# A helical minibinder on a phage integrase

We start with a 66-residue helical minibinder, set against a phage integrase family protein from Actinomycetes, or possibly one domain of it.

The starting binder: MKKEIIKILKKLLKQEDSENAYSQVMMIVTFLLQQGILTEKQFKEIKKNSKKDVKKRIKKVIKILQ

The target: MLAPSEVDALRAALRTHRDRAMLEAMLLGGLRRCEVLGLRLADADAGQRRLFVAEGKGGRQRIVPVSARFFASLGKYLDQERPPSATTERVFVVLKGPRRGAPLSAAGVDEIFDGARLGRT

Every structure and binding outcome here is a model's prediction, and none comes from an assay.

The binder's second helix makes most of the contact. Its early turns lie against target A46, G47 and F71, its middle covers target L41, L74 and L78, and its far end reaches the target loop from R82 to E89. The third helix also meets that loop, and binder Y22, K47 and R57 converge on target D79. We compare each candidate with the template, meaning the best design so far.

## The middle and far end of the second helix

We begin with L33M, where the binder's leucine rests on target P84. If this replacement goes ahead, the template is predicted to be the better binder by far. Methionine still reaches the proline, but binder M27 loses target L41, T30 loses target R82, and Q34 loses its hydrogen bond to the target backbone. Perhaps the longer, more flexible side chain seats the helix differently.

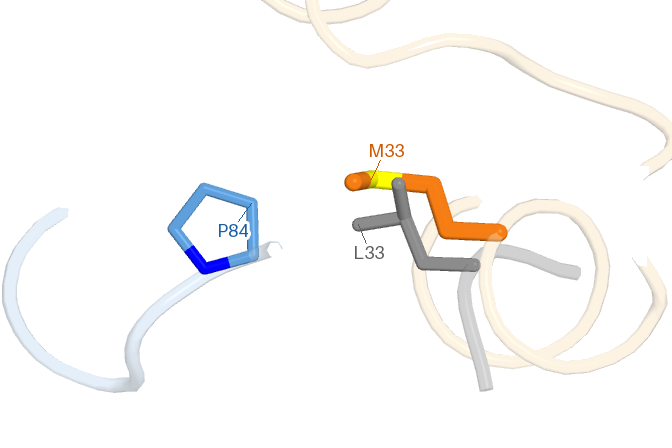
L33M beside target P84, with the old side chain in gray, the new one in orange and the target in blue. Here and below, any dashes link polar atoms that lie close in one sampled model; some don't hold up in repeat predictions, and the text doesn't count them.

Now take T30I. The threonine sits against target L41, L78 and R82. Put simply, the replacement is expected to make this binder stick far less tightly. The model finds no convincing placement for it. Isoleucine might seem a natural partner for two leucines, but the extra bulk or the missing hydroxyl may matter more.

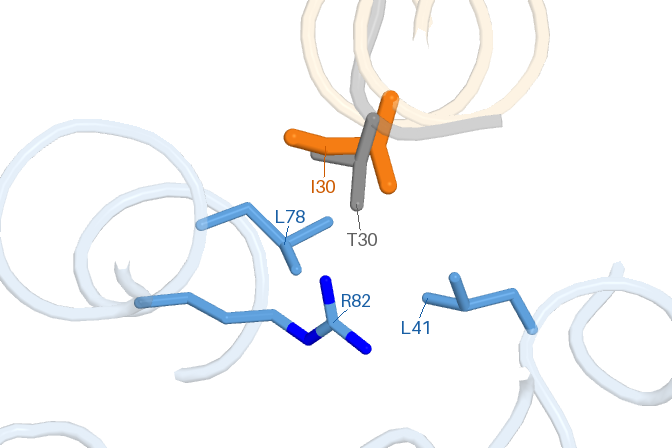
T30I with target L41, L78 and R82.

One turn along is Q34V. The glutamine touches target L41, T88 and E89 and hydrogen-bonds to the backbone of target T87. In silico, the replacement should raise affinity. Valine gives up the hydrogen bond but stays against target L41 and E89. A compact nonpolar group probably covers that leucine at less cost than a flexible amide that must shed its water. Q34V enters the template.

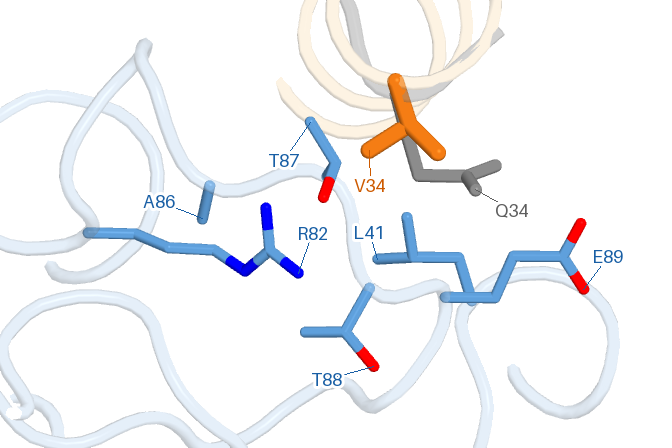
Q34V with target L41 and the loop around T88 and E89.

Next comes M27L/Q35K. The methionine lies among target L41, A44, L74 and L78, while the glutamine only grazes target E89. The predicted binding outlook is positive. Leucine trades target L41 for A46 and keeps its other partners, and lysine forms a salt bridge with target E89, although binder E40 loses a hydrogen bond to the backbone of target S85. Either a snugger fit or the charge pair could be responsible, and we carry both replacements forward.

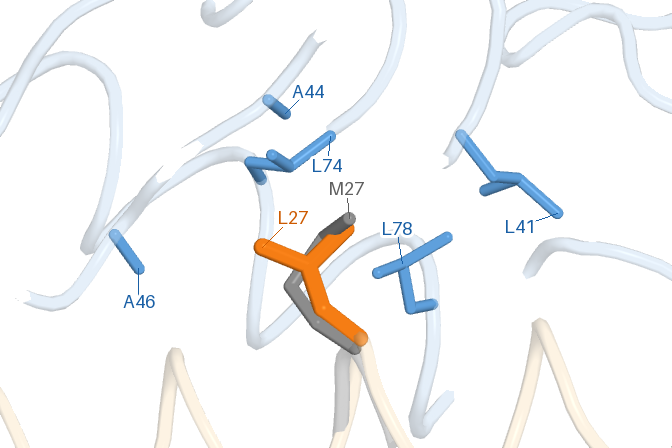
M27L among target L41, A44, A46, L74 and L78.

## Around the start of the second helix

Consider Y22W/Q24L/F43Y. Binder Y22 lies along target G75, K76 and D79, hydrogen-bonding to the aspartate. Q24 rests on target A46 and G47, and F43 on target P84. With these replacements, the template is predicted to remain much the stronger binder. No reliable complex emerges. Losing the tyrosine hydroxyl or the glutamine amide could hurt, but we cannot single out a cause.

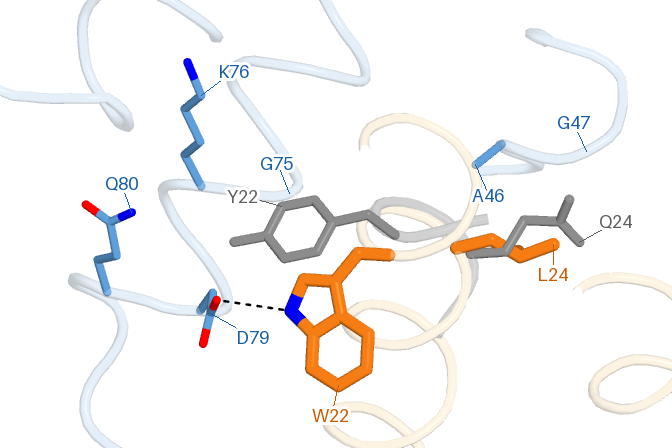
Y22W and Q24L near target A46, G47, G75, K76 and D79.

Q24D changes only the glutamine lying on target A46 and G47. In plain terms, the modelled binder holds on far less tightly. Aspartate hydrogen-bonds to the backbone of both residues, but brings its negative charge close to target D45. Binder N20 and L27 also lose their contacts with target A46. Repulsion and the disturbed neighbors plausibly outweigh the new bonds.

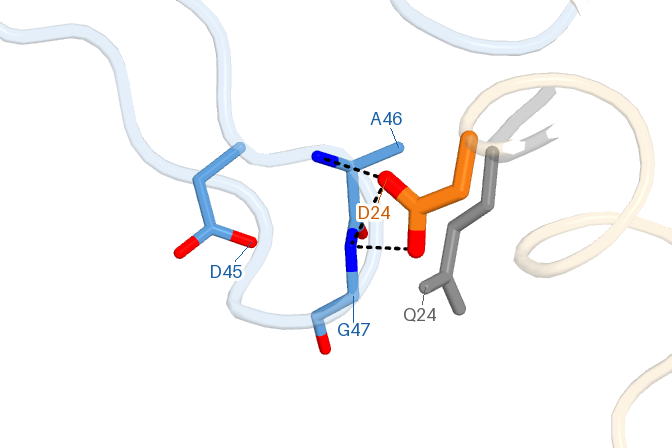
Q24D beside target D45, A46 and G47.

N20D/Q24N/M26R alters the same region. Binder N20 hydrogen-bonds to the backbone of target A46, Q24 covers target A46 and G47, and M26 lies on target L78 and D79. By computation, affinity should fall sharply. The model cannot settle on a binding position. Aspartate lacks asparagine's hydrogen-bond donor, the amide at 24 has less reach, and arginine brings charge toward a leucine, so any of them may contribute.

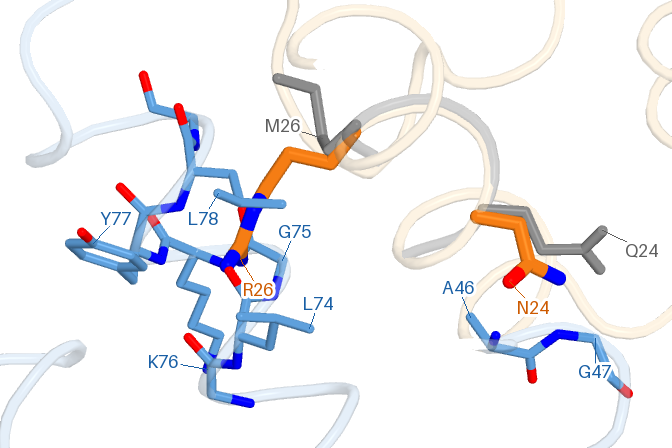
M26R and Q24N laid onto the template's pose, near target A46, G47, L78 and D79.

E16K reverses a charge in the binder's preceding loop, where the glutamate has no lasting contact with the target. Here the predicted outlook is neutral. Lysine finds no partner either, which probably explains why the charge matters so little. We keep the glutamate.

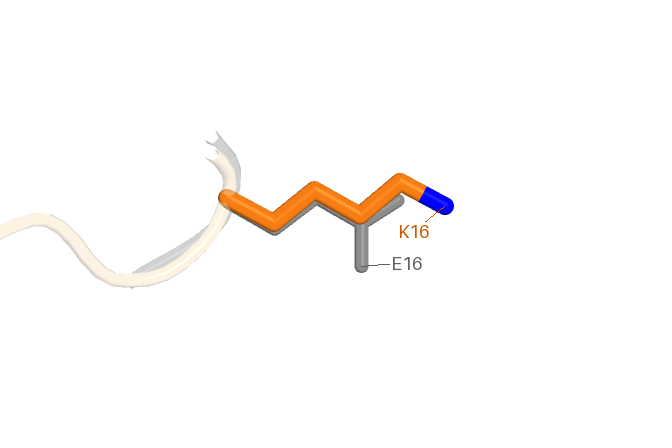
E16K, with no target residue near enough to be drawn.

Then we have S18Q/S23T/K51P. Binder S23 touches target F71 and hydrogen-bonds to its backbone, while S18 and K51 make no sustained contact. Once these go in, the template is predicted to be outperformed. Threonine keeps the serine's contacts and adds target A46 and G75, though binder L27 lets go of that alanine. Q18 stays clear of the target, and P51, in a binder loop, just brushes target D79.

Threonine's extra methyl may fill a small gap, and proline may stiffen the loop, but neither is tested alone. All three replacements join the template.

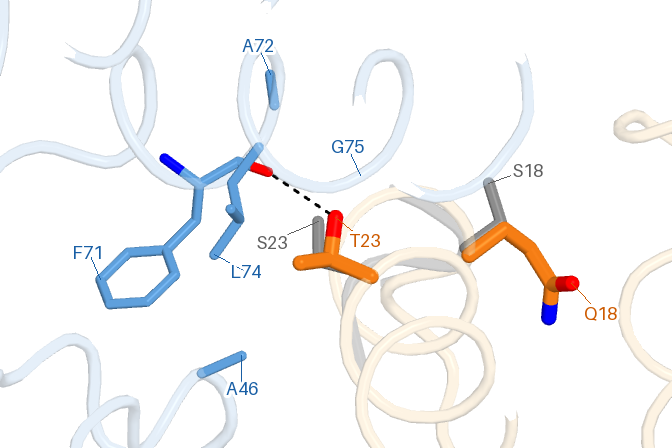
S23T and S18Q, with target A46, F71, A72, L74 and G75.

## The leucine patch and the neighboring loop

In L27R/L33F/F43D, the binder's L27 starts against target A44, L74 and L78, and both L33 and F43 start against target P84. Put simply, we expect a much looser hold. The candidate has no dependable docked structure. Two charges arrive on nonpolar surfaces, where losing water is costly, and position 33 grows bulkier. Any of these could be the trouble.

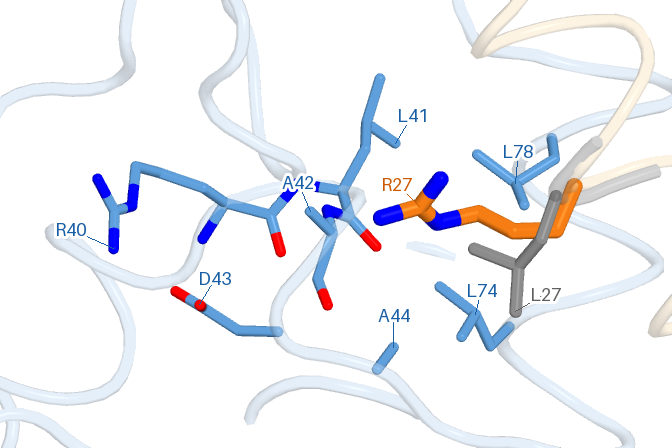
L27R laid onto the template's pose, near target L41, A44, L74 and L78.

Our next candidate is E19Q/L27Y/T30I. Binder E19 touches target A72, L27 sits on target A44, L74 and L78, and T30 meets target L41, L78 and R82. In silico, affinity should drop a long way. Yet Q19 and I30 keep their predecessors' partners, and tyrosine adds packing and a backbone hydrogen bond at target L41.

The losses lie elsewhere: binder N20 and T23 lose target A46, and V34 loses target T88, which it touches in the current template. Larger central side chains may shift the helix. T30I has already fared badly alone, so we cannot pin this on the tyrosine.

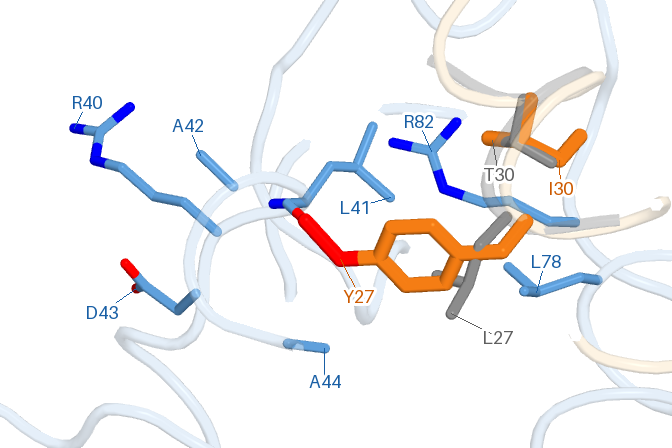
L27Y and T30I near target L41, A44, L78 and R82.

K44N/K59R replaces lysines in the binder's third and fourth helices, neither in regular contact with the target. The computed binding outlook is essentially unchanged. Asparagine skims target P84, and arginine finds no partner. Binder V34 loses target T88 and K47 loses its salt bridge to target D79, apparently at little cost. The template stands.

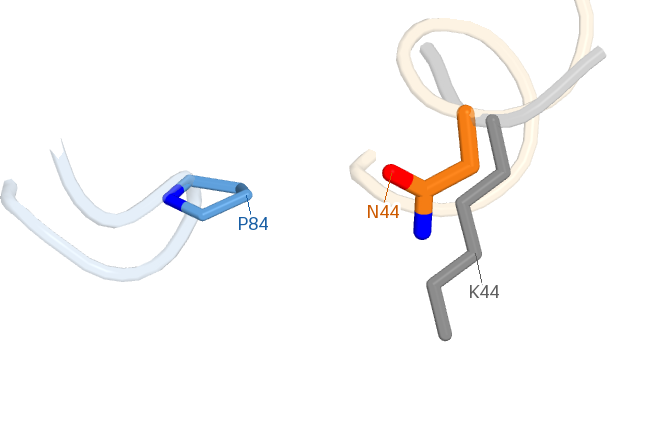
K44N near target P84.

Now N20Y/V34E/R57K. Binder N20 bonds to the backbone of target A46, V34 nestles against target L41, T87, T88 and E89, and R57 pairs with target D79. Should these go ahead, the template is predicted to bind far better than the candidate. The model offers no trustworthy arrangement. Glutamate would put charge beside the target's leucine and its acidic E89, but the bulky tyrosine and the altered partner for D79 are also suspects.

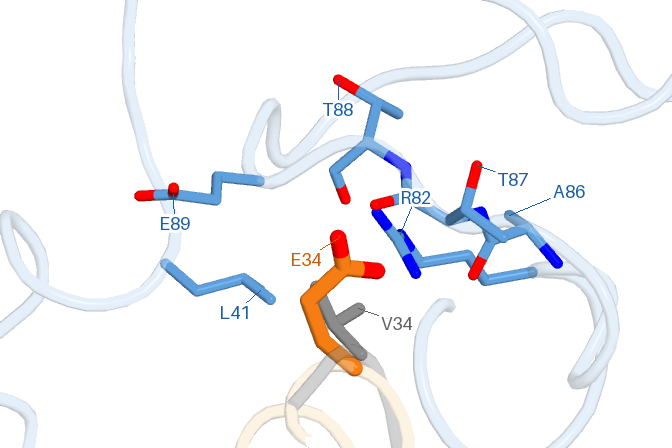
V34E laid onto the template's pose, with target L41 and the loop around T88 and E89.

L27T/E40D shortens two binder side chains: the leucine on target A44, L74 and L78, and the glutamate on target P84 and S85. Simply stated, the predicted grip is far weaker. The binder's position becomes uncertain. Threonine may leave the nonpolar patch underfilled, and aspartate may fall short of the loop. Both also favor helices less than the residues they replace.

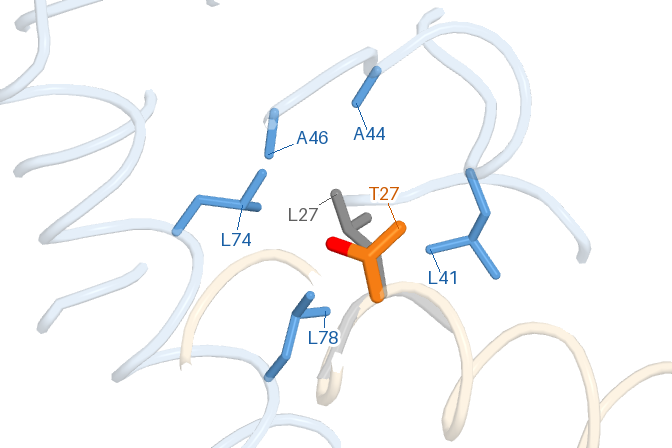
L27T laid onto the template's pose, among target L41, A44, A46, L74 and L78.

## The flanks of the interface

F43Y/I46V changes the binder's third helix, where the phenylalanine rests on target P84 and the isoleucine has no persistent target contact. In silico, affinity should stay about the same. Tyrosine keeps the proline contact and hydrogen-bonds to the backbone of target L78, while valine remains away from the target. Binder V34 loses target T88 and E40 loses target S85, so gains and losses may cancel.

We keep the template. This result does suggest that F43Y is not the main problem in Y22W/Q24L/F43Y.

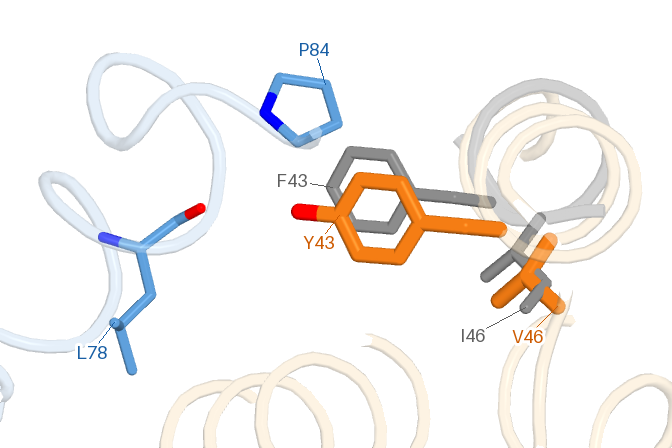
F43Y and I46V, with target L78 and P84.

Q24W puts a large ring in place of the glutamine on target A46 and G47. The predicted outlook is strongly negative. Tryptophan touches the same residues, binder T23 gains target L74, and V34 loses target L41. These contacts do not readily explain so large a drop. Since acidic and bulky replacements each fare badly alone, this spot may need glutamine's slim, neutral shape.

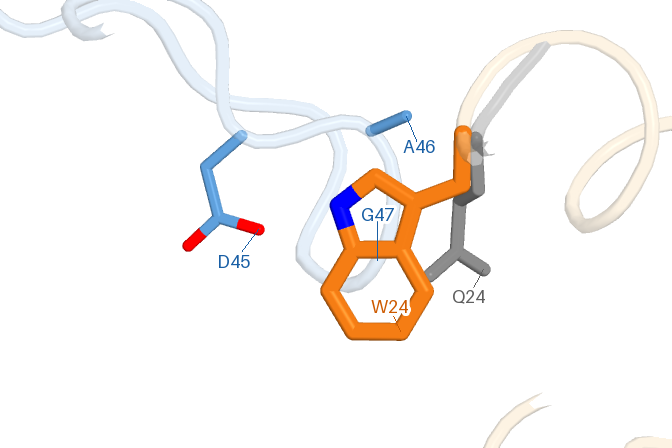
Q24W beside target D45, A46 and G47.

## The interface as a whole

The best design carries S18Q/S23T/M27L/Q34V/Q35K/K51P. It is predicted to bind far better than the starting design, and the model is confident of its interface.

Its sequence: MKKEIIKILKKLLKQEDQENAYTQVMLIVTFLLVKGILTEKQFKEIKKNSPKDVKKRIKKVIKILQ

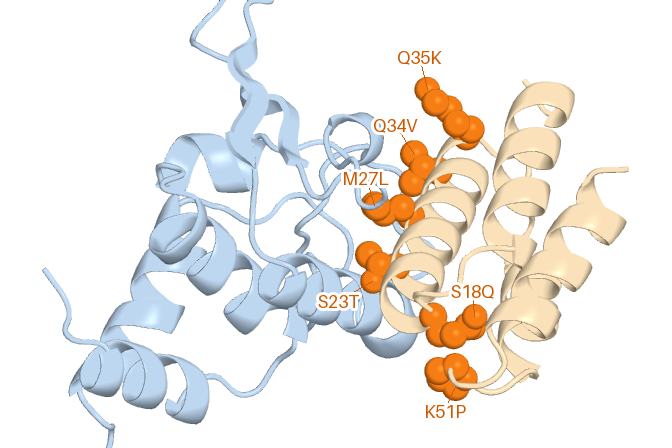
The final complex, with the target in pale blue, the binder in pale orange and the side chains that differ from the start as orange spheres.

So what does this target want? The predictions favor a closely fitted second helix, with leucine at binder position 27 over target L74 and L78, threonine at 30, leucine at 33 on target P84, and compact valine at 34 against target L41. They also favor threonine at 23 by target F71 and lysine at 35 opposite target E89, although these two and L27 improve the design only alongside other replacements.

Around that center, the favored design keeps the neutral amides N20 and Q24 at target A46, and M26 on target L78. Binder Y22, K47 and R57 hydrogen-bond to target D79 or pair with its charge, and binder D17 pairs with target R49. E40 and an aromatic ring at 43 meet target P84. Positions 16, 44, 46 and 59 appear tolerant of the replacements tried.

The predictions argue against an acid or a large ring at binder position 24, isoleucine at 30 and methionine at 33. Less directly, they discourage charge at 27, 34 or 43, and a much larger or smaller residue at 27. On this surface they favor preserving the fit of the whole helix over adding a hydrogen bond that unsettles its neighbors.